The target was a DUF736 domain-containing protein from Hyphomicrobiales, possibly one domain of a longer chain. Its binding site combined strand residues, some hydrophobic and some charged, with loops that included a run of four acidic residues. The binder was a nanobody.

Target sequence: MPNHLFEPTANGYAGRVRLFGIDEAIVLVGIDPSDAENAPAYRIHLDDEDGAEIGAAWKRVGERAGDYIALEIDSPLFLTVFRPALFQADDDGRTFRLAWKRPRQREDRS

Starting nanobody: DVQLVESGGGLVQPGGSLRLSCAASESSYIRKIMAWYRQGPGEQRELVAVINSKGSTYYADSVKGRFTISRDNAKNMVYLLMSNLRPEDTAVYYCNRMRGDPWGQGTQVTVSS

Structure prediction before any mutation:
């Protein structure tokens, strides 16, 4: 079942992580813009915007992938830090698809 | 397993109104983030509206200003009030927490003159 879609919410995005026996809703909650270098754009919460904070996310621009959102999830549900990404799933930029591997840049292999 | 029951659908003329209801077998289920989805003929389920535990809402552009998602914690219900209905709103409507399993059977809304 395709269950990796992330969709807009009042303050960000929400979707599900279904990997390795995990089946949890997570919510990305927008953070006010900051001048701090590499400040995250979102906090990641479990189940709801006031649920346990389990990570952060950043807006990124990939050379071939275009705009995406990089996630960093550091939670007892995972043995190690989990770093998936959200890539656009539609032309309007309103839905995203979760991918747990970073896209490979073609120019890395000449 | 949590069971979800949608109700309140029906046949209505354009411009009419309906209120859909969503109940869950476990009352705590609906007190966190919840959403309404709809699926028209030959289409995939699309997001309609979202409500979080604090009552903040999001609406798809196609229904903004016409639909209102709400929650009644005393009755353990989530609602979708649909106003000024259009033929394009014809679909089976489902409540769910961010596309989790299982889905309910949904409730059919048909807008036809």
């Amino acid at each position: 079942m395709p269950n990796h879609l992330f969709e807009p919410t009042a303050n960000g995005y929400a979707g599900r992580v279904r990997l390795f026996g995990i089946d949890e809703a997570i919510v990305l909650v927008g953070i006010d813009p900051s001048d701090a270098e590499n400040a995250p754009a979102y906090r990641i919460h479990l189940d709801d915007e006031d649920g346990a904070e389990i990570g952060a996310a950043w807006k990124r621009v990939g050379e071939r992938a275009g705009d995406y959102i990089a996630l960093e999830i550091d939670s007892p549900l995972f043995l190690t830090v989990f770093r998936p990404a959200l890539f656009q799933a539609d032309d309007d930029g309103r839905t995203f698809r979760l991918a747990w591997k970073r896209p490979r840049q073609r120019e890395d292999r000449s | 397993d949590v069971q979800l029951v949608e109700s309140g659908g029906g046949l209505v003329q354009p411009g009419g109104s309906l209120r859909l209801s969503c109940a869950a077998s476990e009352s705590s289920y609906i007190r966190k983030i919840m959403a309404w989805y709809r699926q028209g003929p030959g289409e995939q389920r699309e997001l309609v509206a979202v409500i979080n535990s604090k009552g903040s809402t999001y609406y798809a552009d196609s229904v903004k200003g016409r639909f209102t998602i709400s929650r009644d914690n005393a009755k353990n219900m989530v609602y979708l009030l649909m106003s000024n209905l259009r033929p394009e709103d014809t679909a089976v409507y489902y409540c769910n927490r961010m596309r989790g399993d299982p889905w309910g059977q949904g409730t059919q809304v048909t807008v036809s003159s």

All structures and effects here came from computational predictions, and none was measured. Numbering runs sequentially along each chain, without an antibody scheme.

At the start, the nanobody's CDR1 and CDR2 faced the target's acidic loop, Asp47 to Asp50, while CDR3 lay against the strand residues around target Arg16. In the framework, binder Leu47 touched target Glu7, and binder Asp61 paired with target Arg94. Each candidate was made from the best design so far, called the template, and compared with it.

## Candidate 1

Versus the template, I33H with S53R and R97E was predicted to bind far worse. Binder Ile33 had rested on target Val27, Ser53 had hydrogen-bonded to target Asp48 and Asp50, and Arg97 had made a backbone hydrogen bond to target Arg16. No reliable pose remained, and the three effects could not be separated.

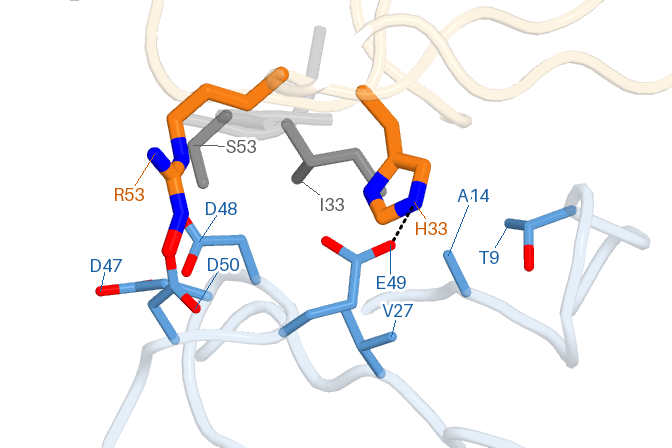
I33H and S53R near target Val27, Asp48 and Asp50, with old side chains gray, new ones orange and target residues blue. In every panel, a dashed line is a polar contact in that particular model; the text goes by what most predictions agree on, which may be fewer bonds.

## Candidate 2

Carrying I33V in CDR1, the binder was expected to bind much less readily, and it could not be placed with confidence. Isoleucine had touched target Val27 while its backbone bonded to target Asp48. Valine is only one carbon smaller, so side-chain reach may have mattered here.

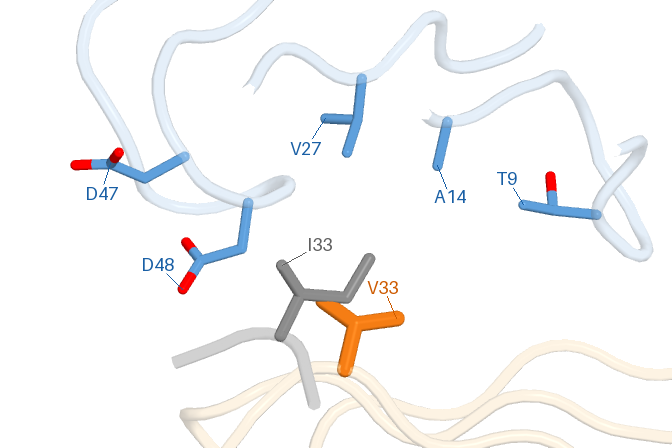
I33V near target Val27 and Asp48.

## Candidate 3

What S53Y, Y58L and M98F did was sharply reduce predicted binding. Binder Tyr58 had lain against target Pro8 and Thr9, and Met98 against target Ala14. The complex became uncertain. Rigid rings may have fitted poorly in place of a small serine and a flexible methionine, or the lost tyrosine ring may have counted.

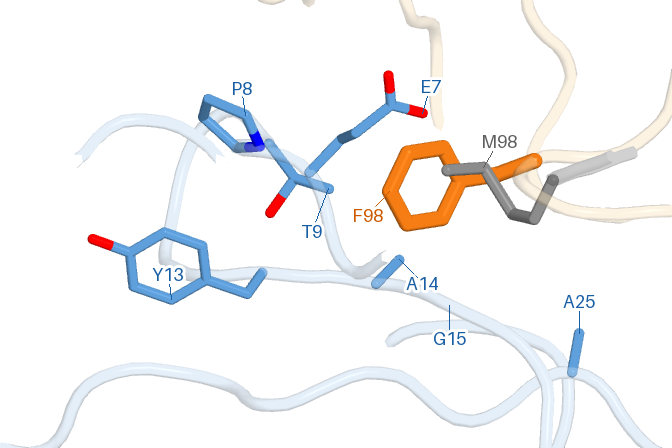
M98F, laid onto the template's pose, near target Ala14, Gly15 and Ala25.

## Candidate 4

Against the template, K32N with V50Y and N52R was modelled as binding far worse, without a dependable pose. Binder Lys32 had formed a salt bridge with target Asp47, which neutral asparagine cannot do. Asn52 had hydrogen-bonded to target Glu49, and Val50 had only grazed target Pro8 and Thr9. Lost charge and added bulk were both plausible causes.

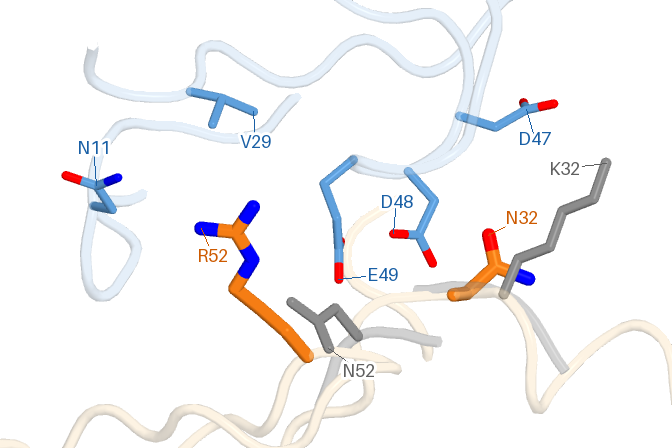
N52R and K32N near target Asp47, Asp48 and Glu49.

## Candidate 5

With R99Y in CDR3, the binder was predicted to bind less readily. Arginine had lain against target Leu5 and formed a salt bridge with target Glu7, whereas tyrosine merely brushed target Ala14, Gly15 and Arg16. Binder Arg97 lost its backbone bond to target Arg16, and Ser53 traded its backbone bond to target Asp48 for bonds to Glu49. The charge pair had probably helped seat CDR3.

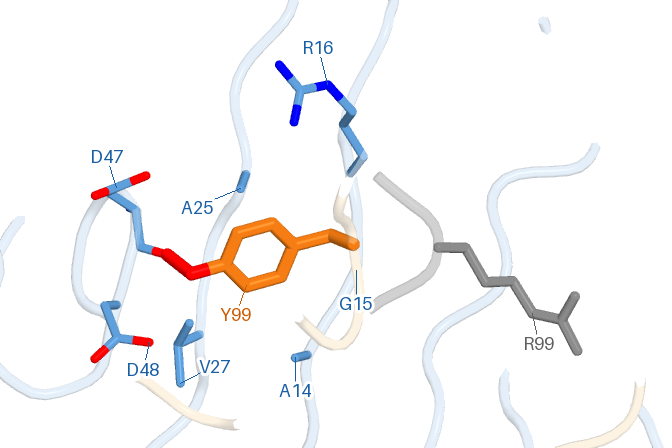
R99Y, with the template laid onto the new pose, near target Ala14, Gly15 and Arg16.

## Candidate 6

K54R in CDR2 left predicted binding about as it was. Lysine had touched target Asp50, and arginine formed salt bridges with both Glu49 and Asp50. Such pairs can bring little net gain, because charged groups give up water to form them, and that may have applied here. The template kept its lysine.

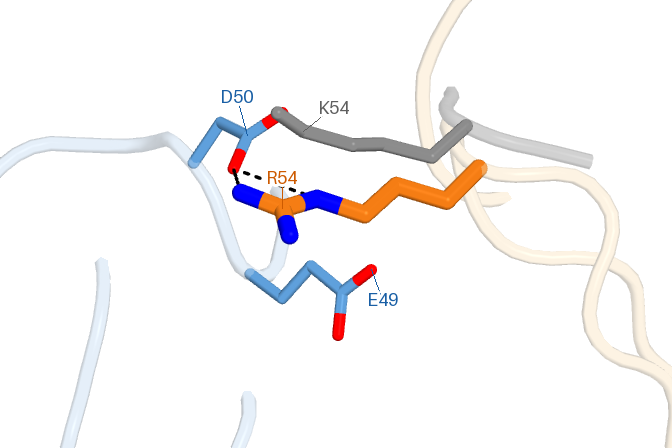
K54R beside target Glu49 and Asp50.

## Candidate 7

Compared with the template, I33L with M98L and R99T was computed to bind far worse. No trustworthy arrangement emerged. The replacements altered the side chains that had met target Val27, Ala14 and Glu7, respectively. Threonine could not form the salt bridge to Glu7, which made it a suspect, though it was not tested alone.

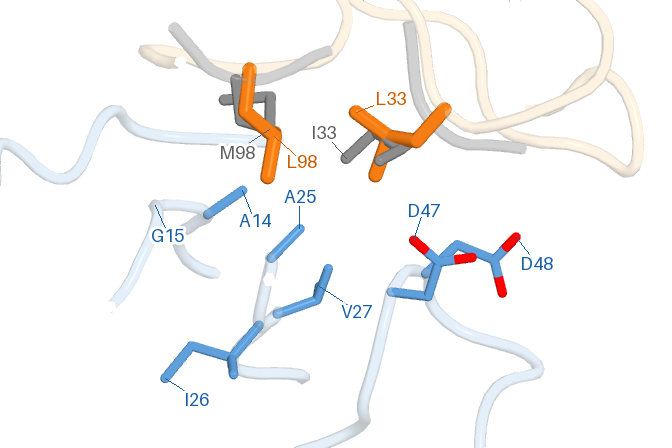
M98L and I33L near target Ala14, Ala25 and Val27.

## Candidate 8

Given K32R, I33K and N52T, the binder was expected to bind much less readily, and its placement was unresolved. Arginine kept the charge that had paired with target Asp47. However, lysine brought a charge to a position facing hydrophobic target Val27, and threonine may have been too short to reach target Glu49.

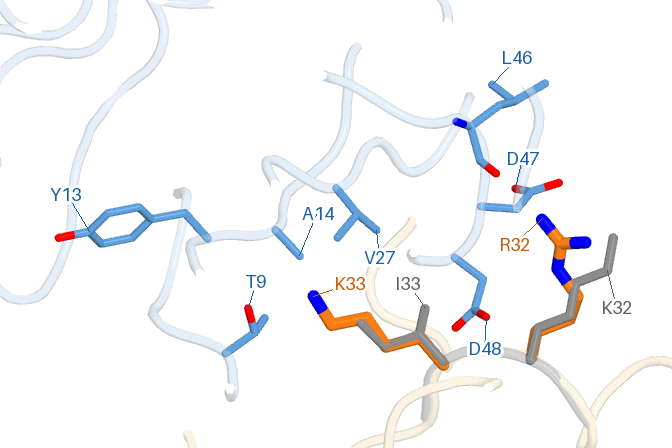
I33K and K32R, laid onto the template's pose, near target Val27, Asp47 and Asp48.

## Candidate 9

The effect of M98G in CDR3 was a large drop in predicted binding, with no convincing pose. Methionine had covered target Ala14 while its backbone bonded to target Arg16. Glycine could in principle keep that bond, so the likely costs were lost hydrophobic contact and a floppier loop.

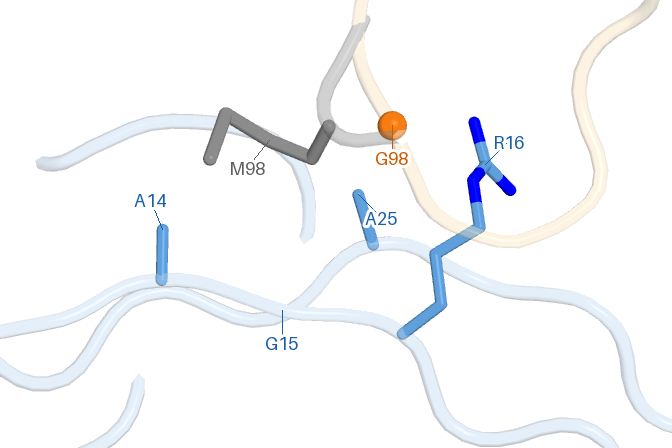
M98G, laid onto the template's pose, near target Ala14 and Arg16.

## Candidate 10

Versus the template, S56W in CDR2 was predicted to bind far worse. Serine had scarcely touched target Ala10, so its contacts did not explain why the pose became unreliable. The bulky indole may have crowded the target's loop or disturbed CDR2 itself.

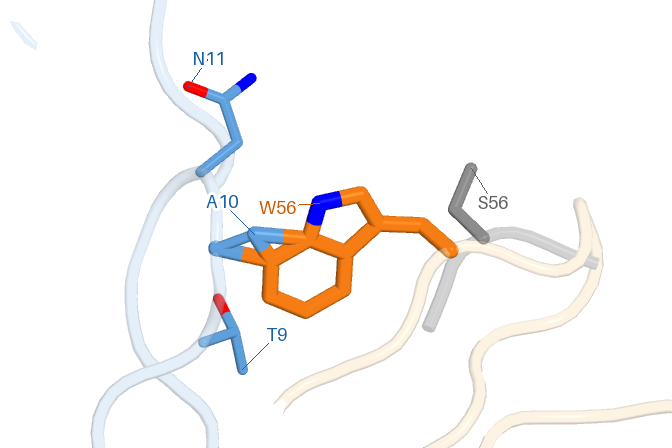
S56W near target Thr9, Ala10 and Asn11.

## Candidate 11

Bearing N52R, K54H and S56F, the binder was modelled as binding much less readily and had no settled position. It gave up the amide that had bonded to target Glu49 and the lysine beside target Asp50, and it again had a ring at position 56. CDR2 may have become too bulky, but no replacement was isolated.

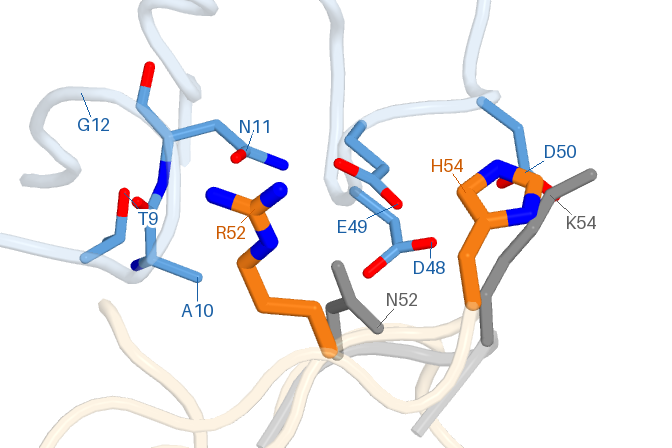
N52R and K54H, laid onto the template's pose, near target Asn11, Glu49 and Asp50.

## Candidate 12

What R97W did was reduce predicted binding. Tryptophan lay against target Arg16, but the backbone hydrogen bond to that residue was gone. Binder residues 33 and 53 also lost their backbone bonds to target Asp48, and binder Arg31 took over from Lys32 in pairing with target Asp47. The new contact apparently did not repay the disruption along the acidic loop.

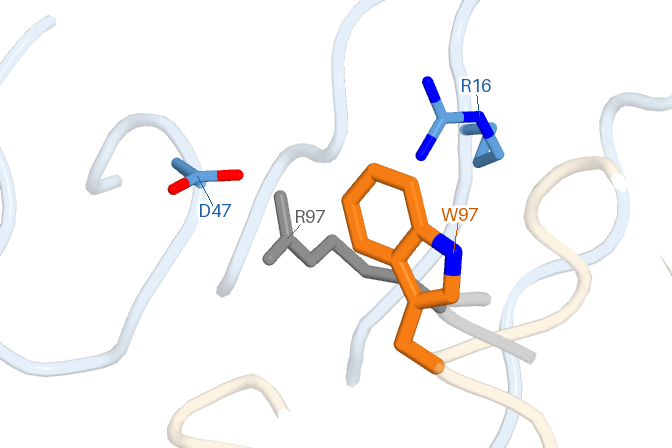
R97W beside target Arg16 and Asp47.

## Candidate 13

Against the template, R99T with G100L and D101S was computed to bind far worse, leaving the pose in doubt. CDR3 lost the charges for its salt bridges, from binder Arg99 to target Glu7 and from binder Asp101 to target Arg18. Leucine also added bulk where glycine had skimmed target Arg16 and Arg18. Any of these could have contributed.

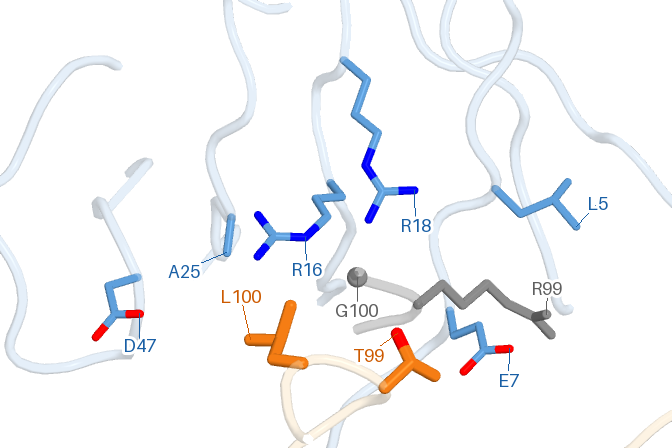
R99T and G100L near target Glu7, Arg16 and Arg18.

## Candidate 14

With I33L alone, the binder was predicted to bind more readily. Leucine kept the backbone bond to target Asp48 but rested on target Thr9 instead of Val27. Binder Arg97 gained a hydrogen bond to the backbone of target Asp47, and Ser53 gained one to target Glu49 while losing its backbone bond to Asp48.

Leucine matches isoleucine in size but branches farther from the backbone, which perhaps let the surfaces settle differently. The result also pointed to M98L or R99T as the trouble in candidate 7. This design became the template.

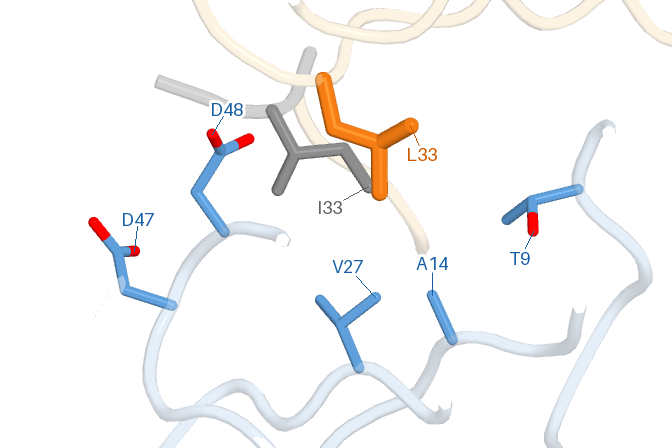
I33L among target Thr9, Val27 and Asp48.

## Candidate 15

Together, Y58W, R97N and R99D greatly reduced predicted binding, and no credible pose was found. In the new template, binder Arg97 formed salt bridges with target Asp47 and Asp48, and Arg99 with target Glu7. Both positive charges were removed, while a larger ring replaced the tyrosine on target Pro8 and Thr9. The charge changes were plausible but unproven causes.

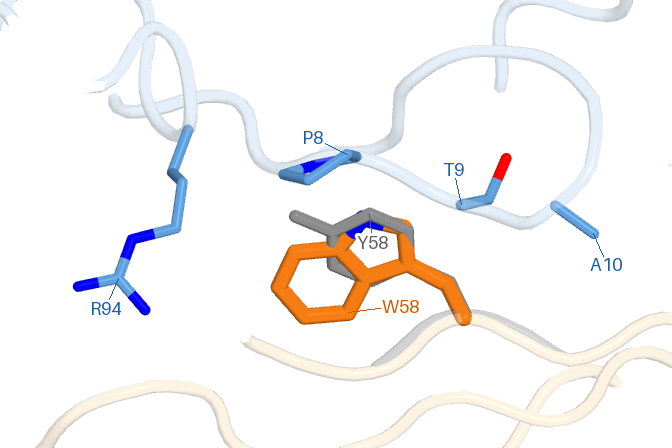
Y58W, laid onto the template's pose, near target Pro8 and Thr9.

## Candidate 16

Versus the template, R99E was expected to bind far worse, and the complex was poorly defined. An acid replaced the partner of target Glu7, presumably turning attraction into repulsion. Read alongside the milder loss with neutral tyrosine, this suggested that the position needed a positive charge.

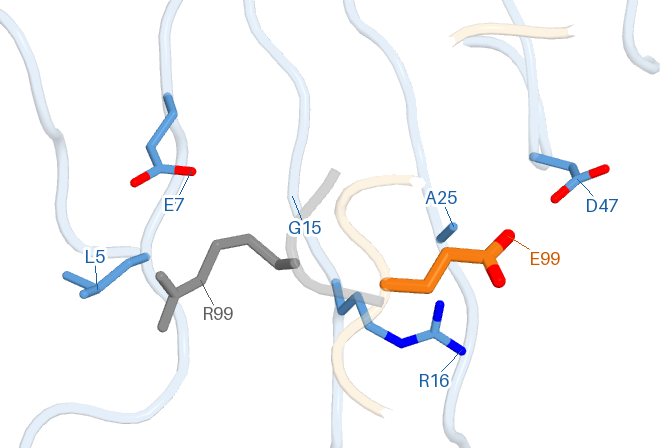
R99E, laid onto the template's pose, near target Leu5 and Glu7.

## Candidate 17

Carrying K32L, T57N and R97P, the binder was predicted to bind much less readily. Its pose shifted, and none of the new residues kept a lasting contact. Binder Lys32 and Arg97 had both paired with target Asp47, whereas Thr57 had only brushed target Ala10. Binder Asn52 also lost target Glu49, and Arg99 lost target Glu7. Removing charges from beside the acidic loop may have unseated the whole interface.

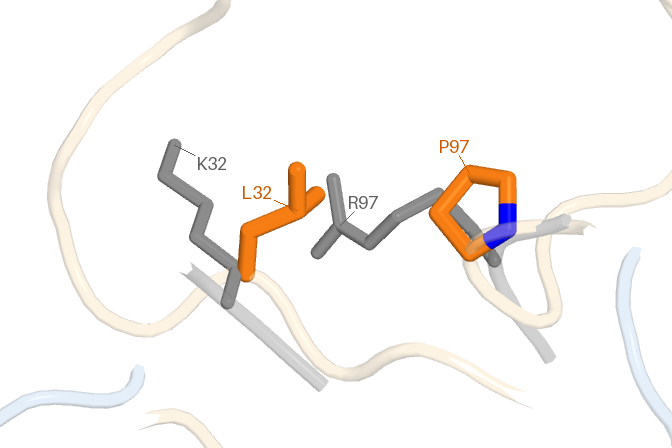
K32L and R97P, with the template laid onto the new pose and no target residues drawn.

## Candidate 18

What N52G, Y58N and R97Y did was sharply lower predicted binding, leaving no reliable pose. They removed the amide bonded to target Glu49, the ring on target Pro8 and Thr9, and a charge paired with target Asp47 and Asp48. Their separate costs remained unknown.

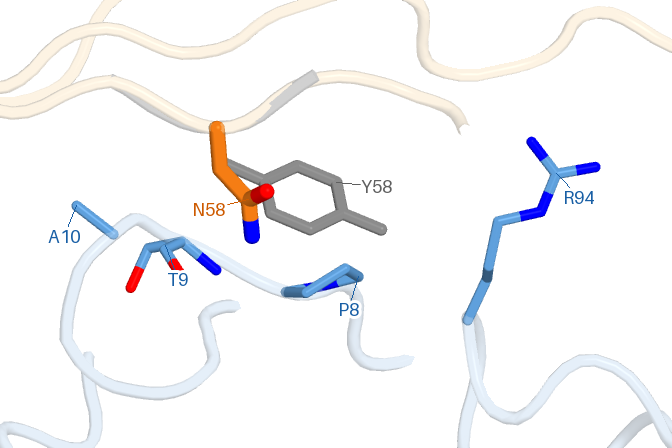
Y58N, laid onto the template's pose, near target Pro8 and Thr9.

## Candidate 19

Compared with the template, N52Q with S56E and G100A was predicted to bind better. Glutamine, one carbon longer than asparagine, kept the hydrogen bond to target Glu49. It also lay against target Thr9 and bonded to target Asn11 and the backbone of Ala10. Binder Glu56 only grazed target Ala10 and Asn11, and Ala100 only grazed target Arg16 and Arg18.

Elsewhere, binder Arg99 regained contact with target Leu5, while Arg97 came close to the like charge of target Arg16. Glutamine's reach was the most visible explanation, but no variant isolated it. All three replacements were kept.

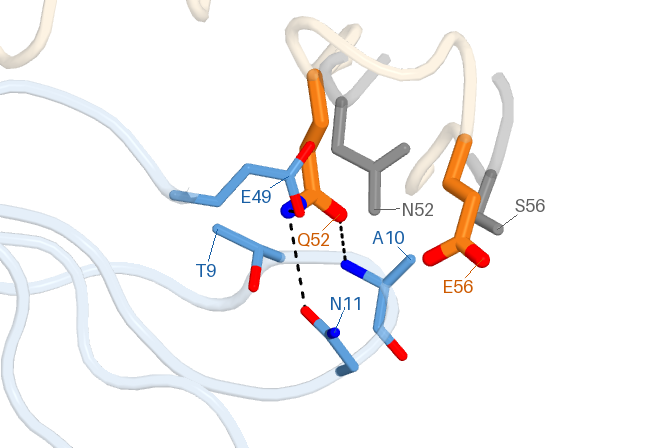
N52Q and S56E near target Thr9, Ala10, Asn11 and Glu49.

## The resulting design

Candidate 19 was the overall best, differing from the start by I33L, N52Q, S56E and G100A. It was predicted to bind far better than the starting nanobody, with a confidently modelled interface.

Final sequence: DVQLVESGGGLVQPGGSLRLSCAASESSYIRKLMAWYRQGPGEQRELVAVIQSKGETYYADSVKGRFTISRDNAKNMVYLLMSNLRPEDTAVYYCNRMRADPWGQGTQVTVSS

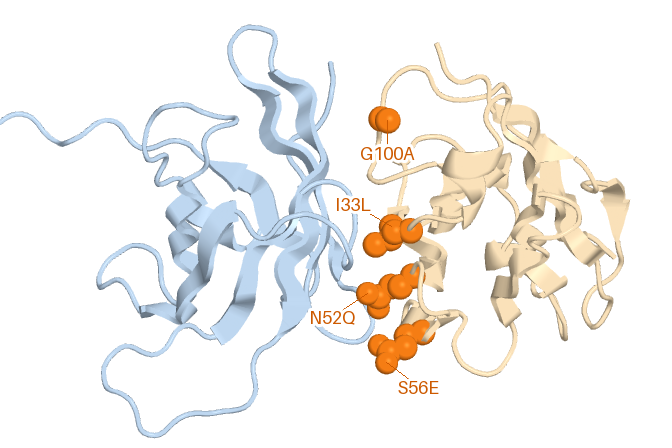
The whole final complex, with the target pale blue, the binder pale orange and the replaced side chains as orange spheres.

## What the target wanted

The predictions favored positive side chains facing the target's acids: binder Lys32 at Asp47, Arg97 at Asp47 and Asp48, and Arg99 at Glu7. Lysine and arginine served about equally at binder position 54, beside target Asp50. The best design also retained the framework pairing of binder Asp61 with target Arg94.

Polar contacts came from binder Ser53, at target Asp48 and Glu49, and from Gln52, whose amide linked both neighboring target loops. Leucine was preferred at binder position 33. Binder Met98 supplied a flexible hydrophobic chain over target Ala14, Gly15, Ala25 and Val27, and Tyr58 a ring on target Pro8 and Thr9.

Among single replacements, the predictions disfavored shortening position 33 to valine, emptying position 98, placing tryptophan at 56 or 97, and neutralizing or reversing the charge at 99. They favored modest adjustments of length and shape that preserved the existing charge pairs.